# An antibody Fv against a PemK-like protein

The surface this antibody covers is made of strands and loops, with a small helical edge, and mixes charged side chains with aromatic ones. It belongs to a PemK-like protein from Oscillospiraceae. All structures and binding outcomes here are computed predictions, and none comes from an assay.

Target sequence: MKIWEIWFAKFPFEEDPSIEKERPVIILNVDPLEVLSVKVTSHKIRNEDEYDIAIEHWQEAGLRKPSVARISKAMFLDNNKFEYKIGTLHDDDKVSIFTKYKEYIERNN

Starting design: VH: EVQLVESGGGLVQPKGSLKLSCAASGFTFGNPPPNWVRQAPGKGLEWVARITNPNAEHVTYYADSVKDRFTISRDDSQSMLYLQMNNLKTEDTAMYYCVRFPFDYWGQGTSVTVSS VL: DIQMTQSPASLSASVGETVTITCRASGNIDDDLAWFQQKQGKSPQLLVYNADSLEDGVPSRFSGSGSGTQYSLKINSLQPEDFGSYYCQHSLIYPYTFGGGTKLEIK

Structure prediction before any mutation:
């Protein structure tokens, strides 16, 4: 696993974190014990979430449908939550997503 | 082109056993993960079982109706999914489909009939 | 387990009519809902994913809607090829349960 890769992984459900849903995630950092991951969804961008950002080059990244990075749902996941690699973000999407992630962290810390 | 081809169905007596196979091609096996779904004659669809990829430690999930009687397995080197069915009941009579998550590609199915 | 309650179980309609099929989940499924069409003797085909997104190649007369626990499939201006069975399914947690199905027949 490397930074900017997209993997299919078990990710906690928002309303009940004891439940996990398998979905695409973006890797933002790799640590020996934990992987910082951003939720990817093919749901529409939520109007009330300024940290939803479209993955413009979703097809080149290996995603099968137009997809959104949901920055507000970034979290650390254990290595055994990751099932398989989908692909890697296009360079333009790396920039836009990382910029939004930095903004989110600065405003919420 | 994506293909999922089921085989191994047939007529079997109650309490008997049968092993189903699904041959996958046209995509990397397990990208996405495979599932079994069945449909009894004239009835609706029922999800049966799924197995995760090696990186997720091959965790298995089963519908309650088949738990402890059915075993899902895979052979990644052959791109094969299997369903071992033991202690079969008449209620297990169905068309069995091999289905790629997120259920966008379905095989043609293989028929299982459990009857005296 | 999350149970899916689909209604009606059967429906008769004429070509050109608009019909609506509904699906109710026993708990919030966060729009992780799909609709499938099955013609007699064939495998199911995906129509709608994520409650409201059309699968590629599906005619625009199909539309999905809903949220939380209540979802609908609408078919505008029915065509002869639309008659068959329809199923909803959630994909939030295992088991991925299906609705009981709706048989759509020509009137």
């Amino acid at each position: 696993m490397k930074i900017w890769e997209i993997w299919f992984a078990k990710f906690p459900f928002e309303e009940d974190p004891s439940i996990e849903k398998e979905r695409p995630v973006i890797i933002l950092n790799v640590d020996p014990l934990e992987v910082l991951s951003v939720k990817v969804t093919s749901h529409k961008i939520r109007n009330e979430d300024e940290y939803d950002i479209a993955i413009e080059h979703w097809q080149e990244a290996g995603l099968r449908k137009p997809s959104v990075a949901r920055i507000s749902k970034a979290m650390f996941l254990d290595n055994n939550k990751f099932e398989y690699k989908i692909g890697t973000l296009h360079d333009d999407d790396k920039v836009s997503i990382f910029t939004k992630y930095k903004e989110y962290i600065e405003r919420n810390n | 082109e994506v293909q999922l081809v089921e085989s191994g169905g047939g007529l079997v007596q109650p309490k008997g056993s049968l092993k189903l196979s699904c041959a996958a091609s046209g995509f990397t096996f397990g990208n996405p993960p495979p599932n079994w779904v069945r449909q009894a004659p004239g009835k609706g669809l029922e999800w049966v079982a799924r197995i995760t990829n090696p990186n997720a430690e091959h965790v298995t999930y089963y519908a309650d109706s088949v738990k402890d009687r059915f075993t899902i397995s895979r052979d990644d080197s052959q791109s094969m999914l299997y369903l071992q069915m033991n202690n079969l009941k008449t209620e297990d009579t169905a068309m069995y489909y091999c289905v790629r998550f997120p259920f966008d590609y379905w095989g043609q199915g293989t028929s299982v009939t459990v009857s005296s | 387990d999350i149970q899916m309650t689909q209604s009606p179980a059967s429906l008769s309609a004429s070509v050109g009519e608009t019909v609506t099929i509904t699906c109710r989940a026993s708990g919030n499924i966060d729009d992780d809902l799909a609709w499938f069409q099955q013609k007699q003797g064939k495998s199911p085909q995906l129509l709608v994913y994520n409650a409201d997104s059309l699968e590629d190649g599906v005619p625009s007369r199909f539309s999905g809607s809903g949220s939380g626990t209540q979802y609908s499939l609408k078919i505008n201006s029915l065509q002869p090829e639309d008659f068959g069975s329809y199923y909803c399914q959630h994909s939030l947690i295992y088991p991925y349960t299906f609705g009981g199905g709706t048989k759509l027949e020509i009137k």

Binder residues carry H: for the heavy chain or L: for the light chain, and target residues have no prefix. Numbering is sequential along each chain rather than following an antibody scheme. Each variant is built on the running best and compared with it.

## CDR-H2 and the light-chain loops

Is binding predicted to be lost with H:N53K/L:Y49W?

Result: Yes, predicted binding declines. In CDR-H2, H:N53 packs against E83 and hydrogen bonds to it through its own backbone, whereas lysine hardly reaches E83 despite the opposite charge. At framework position L:49, tryptophan rests on K65 as tyrosine does. The pose shifts, and H:N55 and H:A56 also leave E83. Either substitution could be responsible.

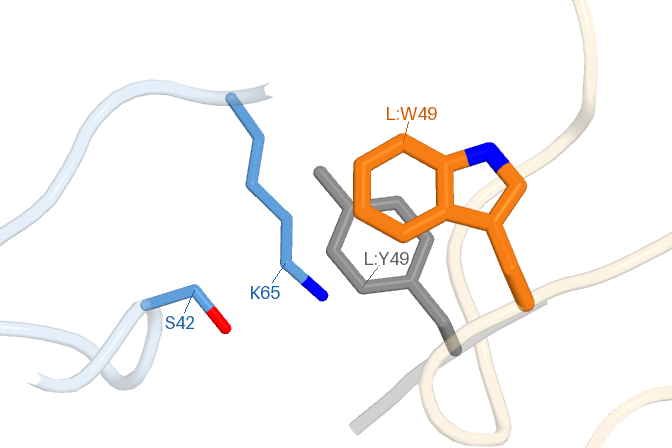
L:Y49W near target S42 and K65, with the old side chain gray, the new one orange and target residues blue. Dashes in these pictures mark polar contacts in a single prediction; the description keeps to bonds found in a majority of the models.

Suppose H:A56N/L:S91Q were present. Would the Fv be expected to become a poorer binder?

Result: Yes, a poorer one in the model. The small H:A56 in CDR-H2 lies against E83, but asparagine finds no lasting contact, and neighbouring H:N55 loses its packing there too. In CDR-L3, glutamine only grazes K21, as serine does. A looser fit around E83 is a plausible cause, though the substitutions are not tested separately.

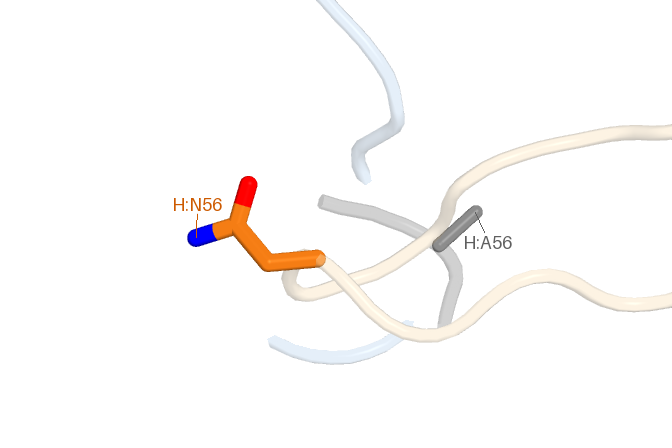
H:A56N, with the old binder laid onto the new pose and no target residue close enough to draw.

True or false: L:L92F/L:I93T is predicted to cost the binder some of its binding.

Result: False; it gains predicted binding and becomes the running best. In CDR-L3, L:L92 packs against F13 and K21, and phenylalanine keeps these contacts while adding I19. Next door, the smaller threonine largely gives up the contact that L:I93 makes with I19. The broad ring may cover this nonpolar patch better, but the gain belongs to the pair.

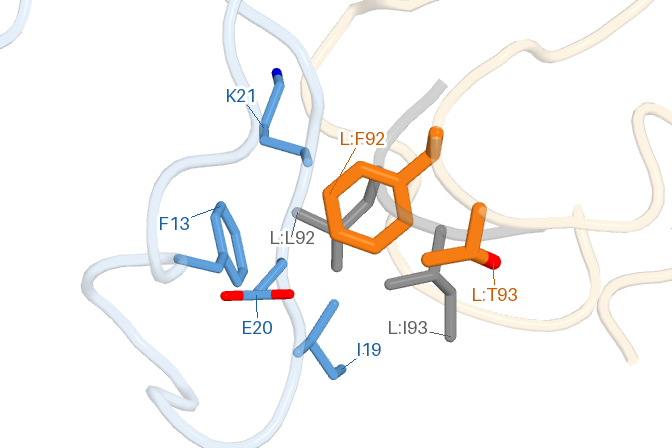
L:L92F/L:I93T beside target F13, I19, E20 and K21.

What is the expected binding outcome of H:N53T relative to the running best?

Result: Binding is likely impaired. H:N53 now hydrogen bonds to E83 through its own backbone and also bonds to the backbone of E83. Threonine keeps the latter bond and the packing, but loses the former. Since lysine here also loses that bond, asparagine seems to suit the local geometry better than either replacement.

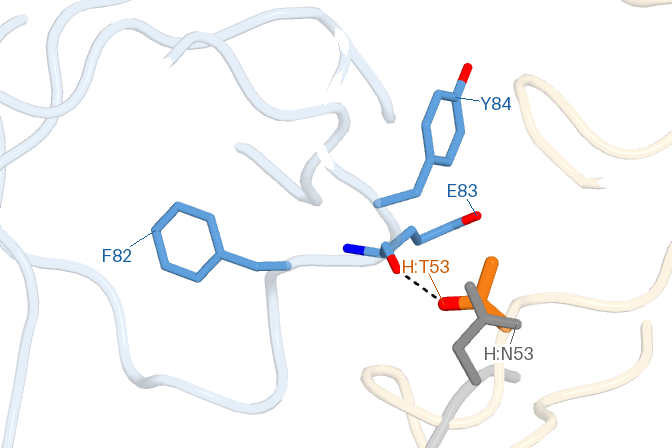
H:N53T beside target F82, E83 and Y84.

Relative to the running best, would H:H58Y/L:S53G be expected to raise or lower binding?

Result: Raise it, most likely, and both substitutions are carried forward. Neither histidine nor tyrosine at H:58, in CDR-H2, holds a steady target contact. In CDR-L2, glycine gives up the hydrogen bond and packing between L:S53 and K65. Meanwhile, the L:N50 backbone gains a hydrogen bond to K65, and L:Y49 gains one to the backbone of R64. Removing a side chain may let the loop settle against the target, although a contribution from H:Y58 cannot be excluded.

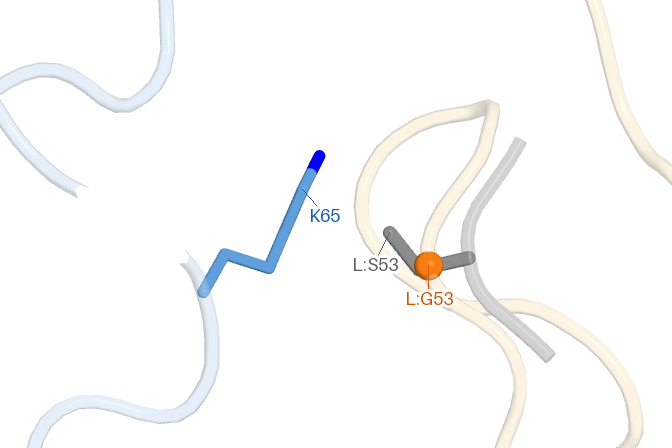
L:S53G near target K65.

## The light chain from K21 to K65

Does the model predict a loss of binding with L:D30T/L:Y49D?

Result: No, predicted binding is about the same, and the running best stays. In CDR-L1, threonine keeps the packing on F13 and hydrogen bonds to K21, but lacks the salt bridges of L:D30 to K21 and R23. Aspartate at L:49 trades tyrosine's contacts with R64 and K65 for a salt bridge to R64. L:N50 and L:D52 also lose their bonds to K65. Gains and losses may cancel, so neither substitution is shown to be neutral alone.

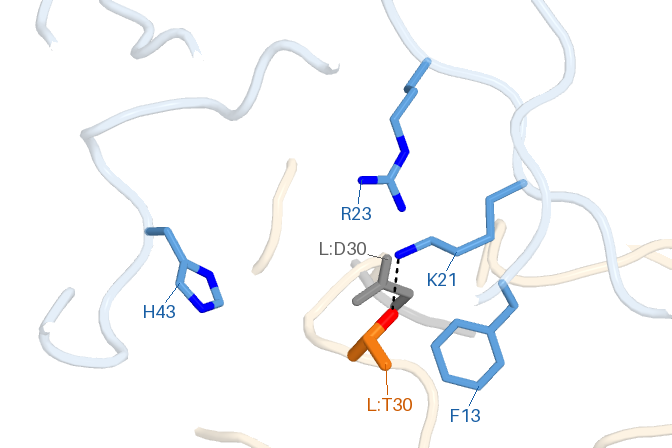
L:D30T among target F13, K21, R23 and H43.

If L:Y94P were present, would the model make this a poorer binder?

Result: No, a better one by prediction, and it becomes the running best. L:Y94 in CDR-L3 only brushes E22, proline has no steady contact, and L:Y96 loses its hydrogen bond to E22. The contacts do not explain the gain. Proline restricts the backbone and might steady the loop that carries L:F92.

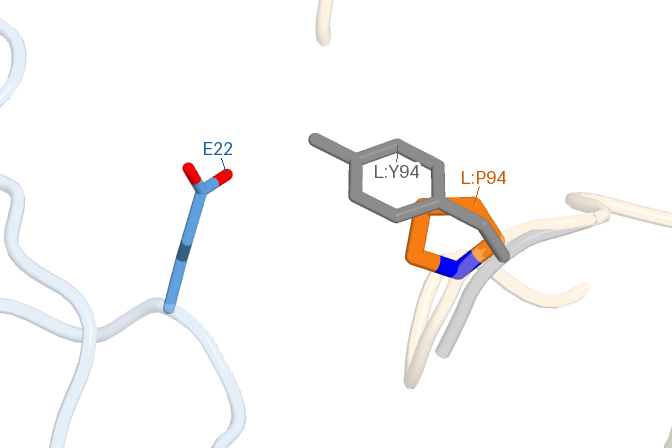
L:Y94P near target E22.

True or false: L:D52E would be expected to weaken binding.

Result: True, predicted binding falls. L:D52 in CDR-L2 forms a salt bridge with K65, while glutamate scarcely touches that lysine. Elsewhere, L:N28 loses its hydrogen bond to E15. The charge is unchanged, so the extra methylene probably places the carboxylate poorly.

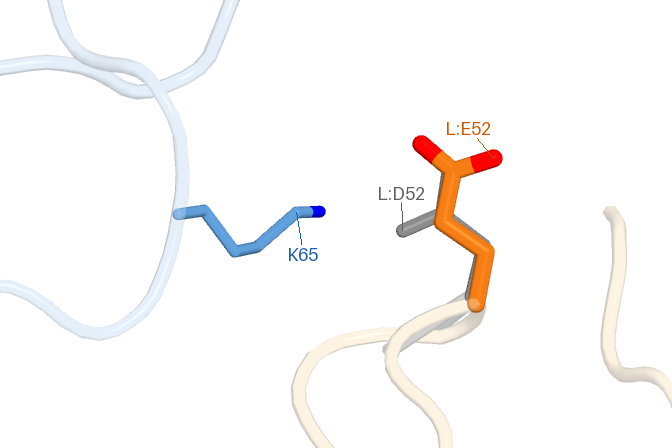
L:D52E near target K65.

## The heavy chain around E22, E83 and Y84

How is H:T52P/H:F101R expected to bind compared with the running best?

Result: Binding is likely to be severely impaired. Proline in CDR-H2 loses most of the packing of H:T52 against E83. In CDR-H3, arginine still lies on F8, as H:F101 does, and adds a salt bridge to E22. However, H:R50 loses its salt bridge to E83 and H:Y61 its hydrogen bond to K10. Proline may distort its loop, or the new arginine may disturb H:R50, which already pairs with E22.

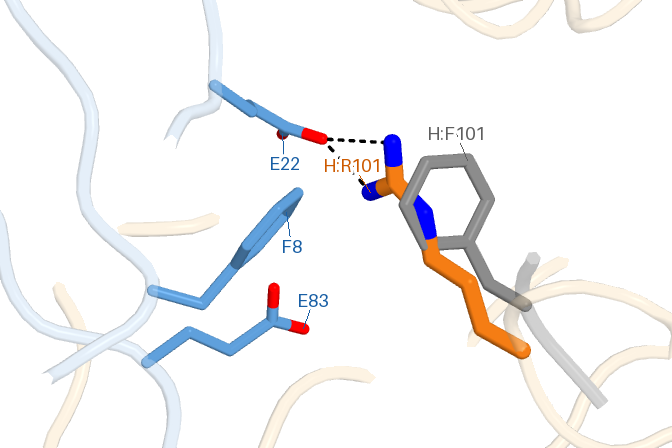
H:F101R among target F8, E22 and E83.

Would H:N31Q/H:P33N be expected to raise or lower binding?

Result: Lower it sharply, most likely. Both positions are in CDR-H1 and pack against Y84. Glutamine keeps that packing but loses the hydrogen bond from H:N31 to the K85 backbone, while asparagine at H:33 leaves Y84 and bonds to E83. H:P32 also comes off Y84, and H:T52 and H:N53 lose contacts with E83. The proline rings probably offer both a firm loop shape and a nonpolar face for the tyrosine, though the blame cannot be divided between the substitutions.

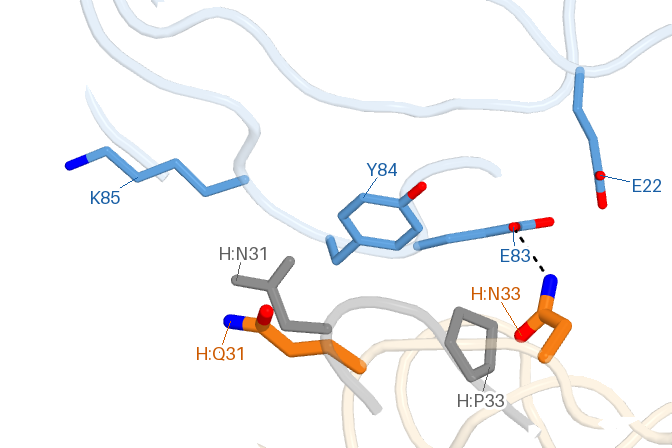
H:N31Q/H:P33N near target E22, E83, Y84 and K85.

## The light chain and the target's basic patches

Is binding predicted to suffer with L:Y49R?

Result: Yes, it declines in the model. The framework residue L:Y49 packs against R64 and K65. Arginine keeps contact only with R64 and puts a positive charge close to it. Repulsion is a reasonable inference, consistent with aspartate being tolerated here in the earlier paired variant.

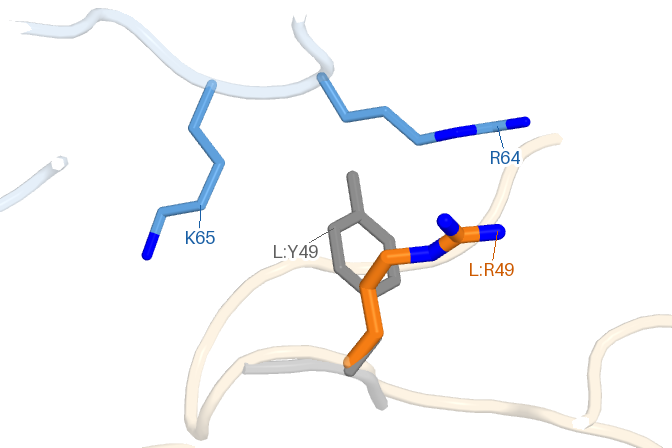
L:Y49R beside target R64 and K65.

Suppose the Fv carried L:D32W/L:D52V. Would it be a poorer binder in the model?

Result: Yes, predicted binding is far poorer. Tryptophan in CDR-L1 replaces the salt bridge from L:D32 to K21 with packing on K21 and R23. Valine in CDR-L2 gives up the salt bridge from L:D52 to K65 and rests on S42. The pose shifts, and L:D30 loses its salt bridges to K21 and R23. Nonpolar contact appears to be a poor substitute for charge pairing on these basic patches.

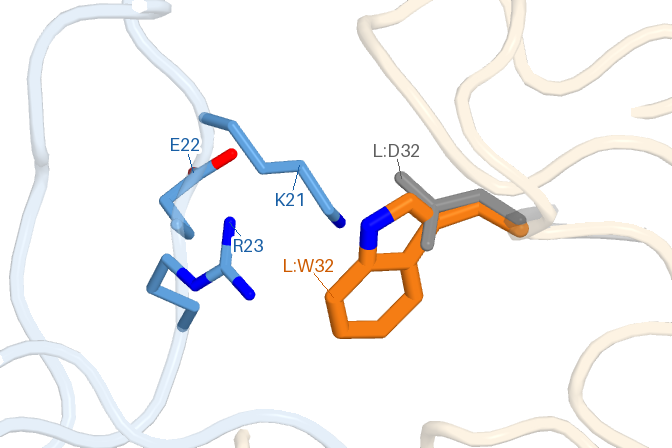
L:D32W near target K21, E22 and R23, with the old binder laid onto the new pose.

True or false: H:E57N/L:F92I would cost the Fv some predicted binding.

Result: True, modelled binding drops. H:E57 in CDR-H2 packs against N80, which the shorter asparagine hardly reaches. Isoleucine at L:92 keeps F13 and K21 but loses I19, returning to the contacts of the original leucine. This fits a preference for the larger ring, although the loss at N80 could also matter.

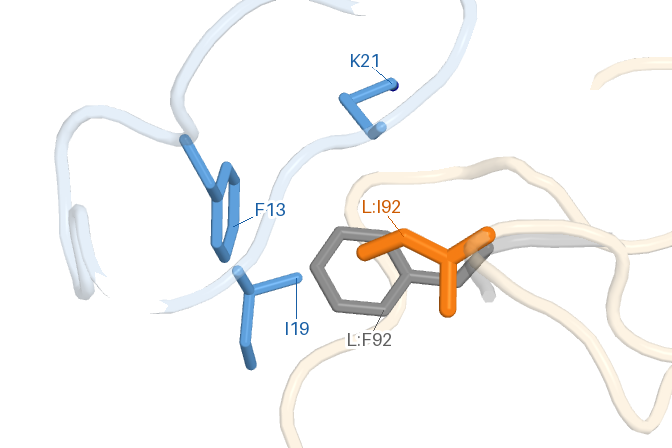
L:F92I beside target F13, I19 and K21.

What binding outcome is expected for L:D32Y/L:F92V against the running best?

Result: Binding is likely to be greatly impaired. Tyrosine at L:32 packs on F13, K21 and R23 and hydrogen bonds to R23, but cannot replace aspartate's charge pairing with K21. Valine at L:92 keeps only F13, losing I19 and K21. As in the tryptophan variant, the pose shifts and L:D30 loses its salt bridges. That recurrence suggests a bulky ring at L:32 is disruptive, though each comes with another substitution.

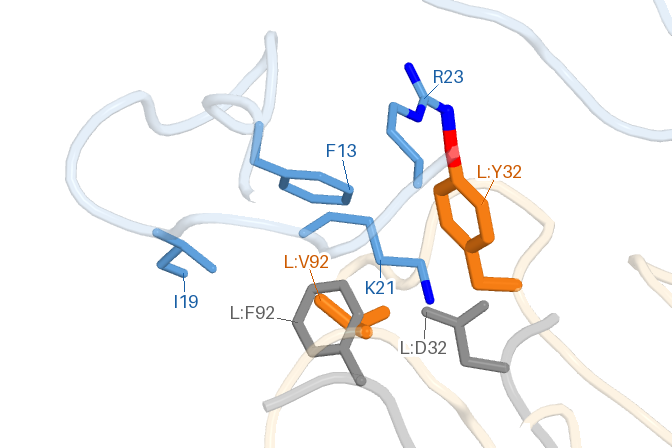
L:D32Y/L:F92V among target F13, I19, K21 and R23.

Compared with the running best, should L:G53K raise or lower predicted binding?

Result: Lower it, most likely. L:G53 in CDR-L2 makes only glancing contact with K65. Lysine packs against K65, but the L:N50 backbone hydrogen bond and the L:D52 salt bridge to that residue disappear. A long, positive side chain probably crowds these neighbours and is an unfavorable partner for another lysine.

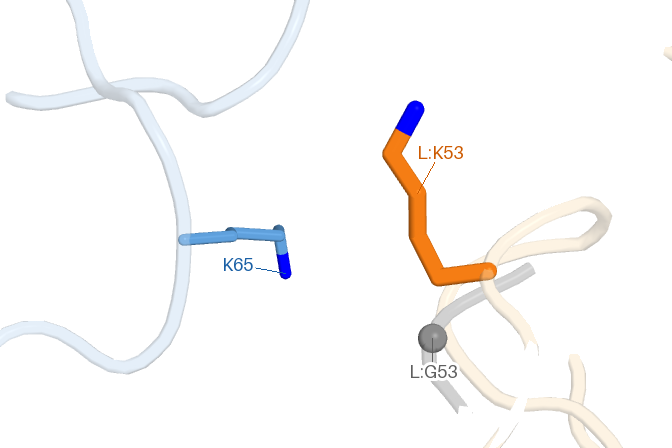
L:G53K beside target K65.

## CDR-H1, CDR-L2 and CDR-L1

Is a loss of binding expected with H:P32N/L:G53S?

Result: Yes, predicted binding declines. Asparagine in CDR-H1 loses the packing of H:P32 on Y84 and finds no steady replacement. Restoring serine at L:53 restores its hydrogen bond to K65, but L:Y49 loses its packing there and L:N50 its backbone hydrogen bond. Both serine and lysine thus seem to compete with their neighbours for K65, although losing the proline may account for some or all of this decline.

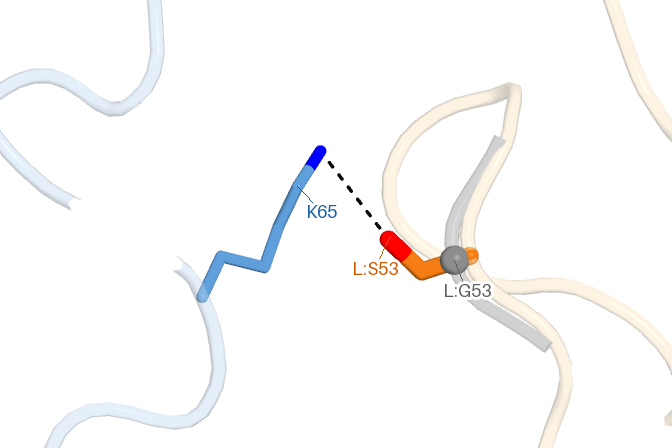
L:G53S beside target K65.

With L:N28L in place, would the Fv be expected to bind more poorly?

Result: No, predicted binding is about as good as before, and the running best stays. L:N28 in CDR-L1 hydrogen bonds to E15, whereas leucine packs against E15 and F13. The added packing plausibly offsets the lost bond.

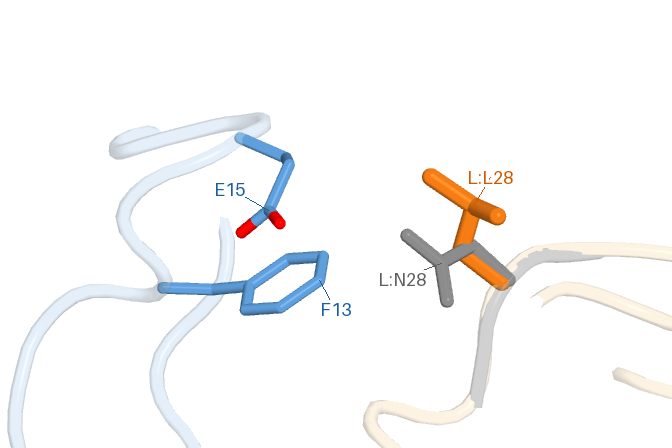
L:N28L near target F13 and E15.

## What the target wants from a binder

The best design overall carries H:H58Y and L:S53G/L:L92F/L:I93T/L:Y94P. It is predicted to bind far better than the starting design, and its modelled interface is confident.

Final design: VH: EVQLVESGGGLVQPKGSLKLSCAASGFTFGNPPPNWVRQAPGKGLEWVARITNPNAEYVTYYADSVKDRFTISRDDSQSMLYLQMNNLKTEDTAMYYCVRFPFDYWGQGTSVTVSS VL: DIQMTQSPASLSASVGETVTITCRASGNIDDDLAWFQQKQGKSPQLLVYNADGLEDGVPSRFSGSGSGTQYSLKINSLQPEDFGSYYCQHSFTPPYTFGGGTKLEIK

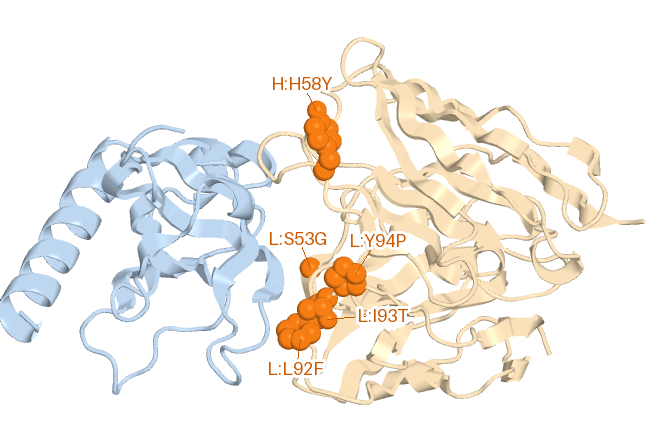
The whole final complex, with the target pale blue, the binder pale orange and side chains that differ from the start as orange spheres.

On the heavy chain, the predictions favor a close fit around E83 and Y84. H:N31, H:P32 and H:P33 pack on Y84, H:T52 and H:N53 fit against E83, and the positive H:R50 pairs with E22 and E83. The aromatic H:F101 covers F8. Asparagine is preferred at H:53, and variants replacing either CDR-H1 proline fare worse.

On the light chain, the predictions favor aspartates facing the basic patches, with L:D30 and L:D32 at K21 and R23 and the short L:D52 at K65. They also favor an aromatic ring at L:92 across F13, I19 and K21, proline at L:94, and glycine at L:53. L:28 accepts either asparagine or leucine.

The predictions argue against positive side chains beside R64 and K65, bulky rings in place of L:D32, and smaller side chains at L:92, though the last two rest on paired substitutions. They also argue against adding a contact at the expense of those its neighbours already make.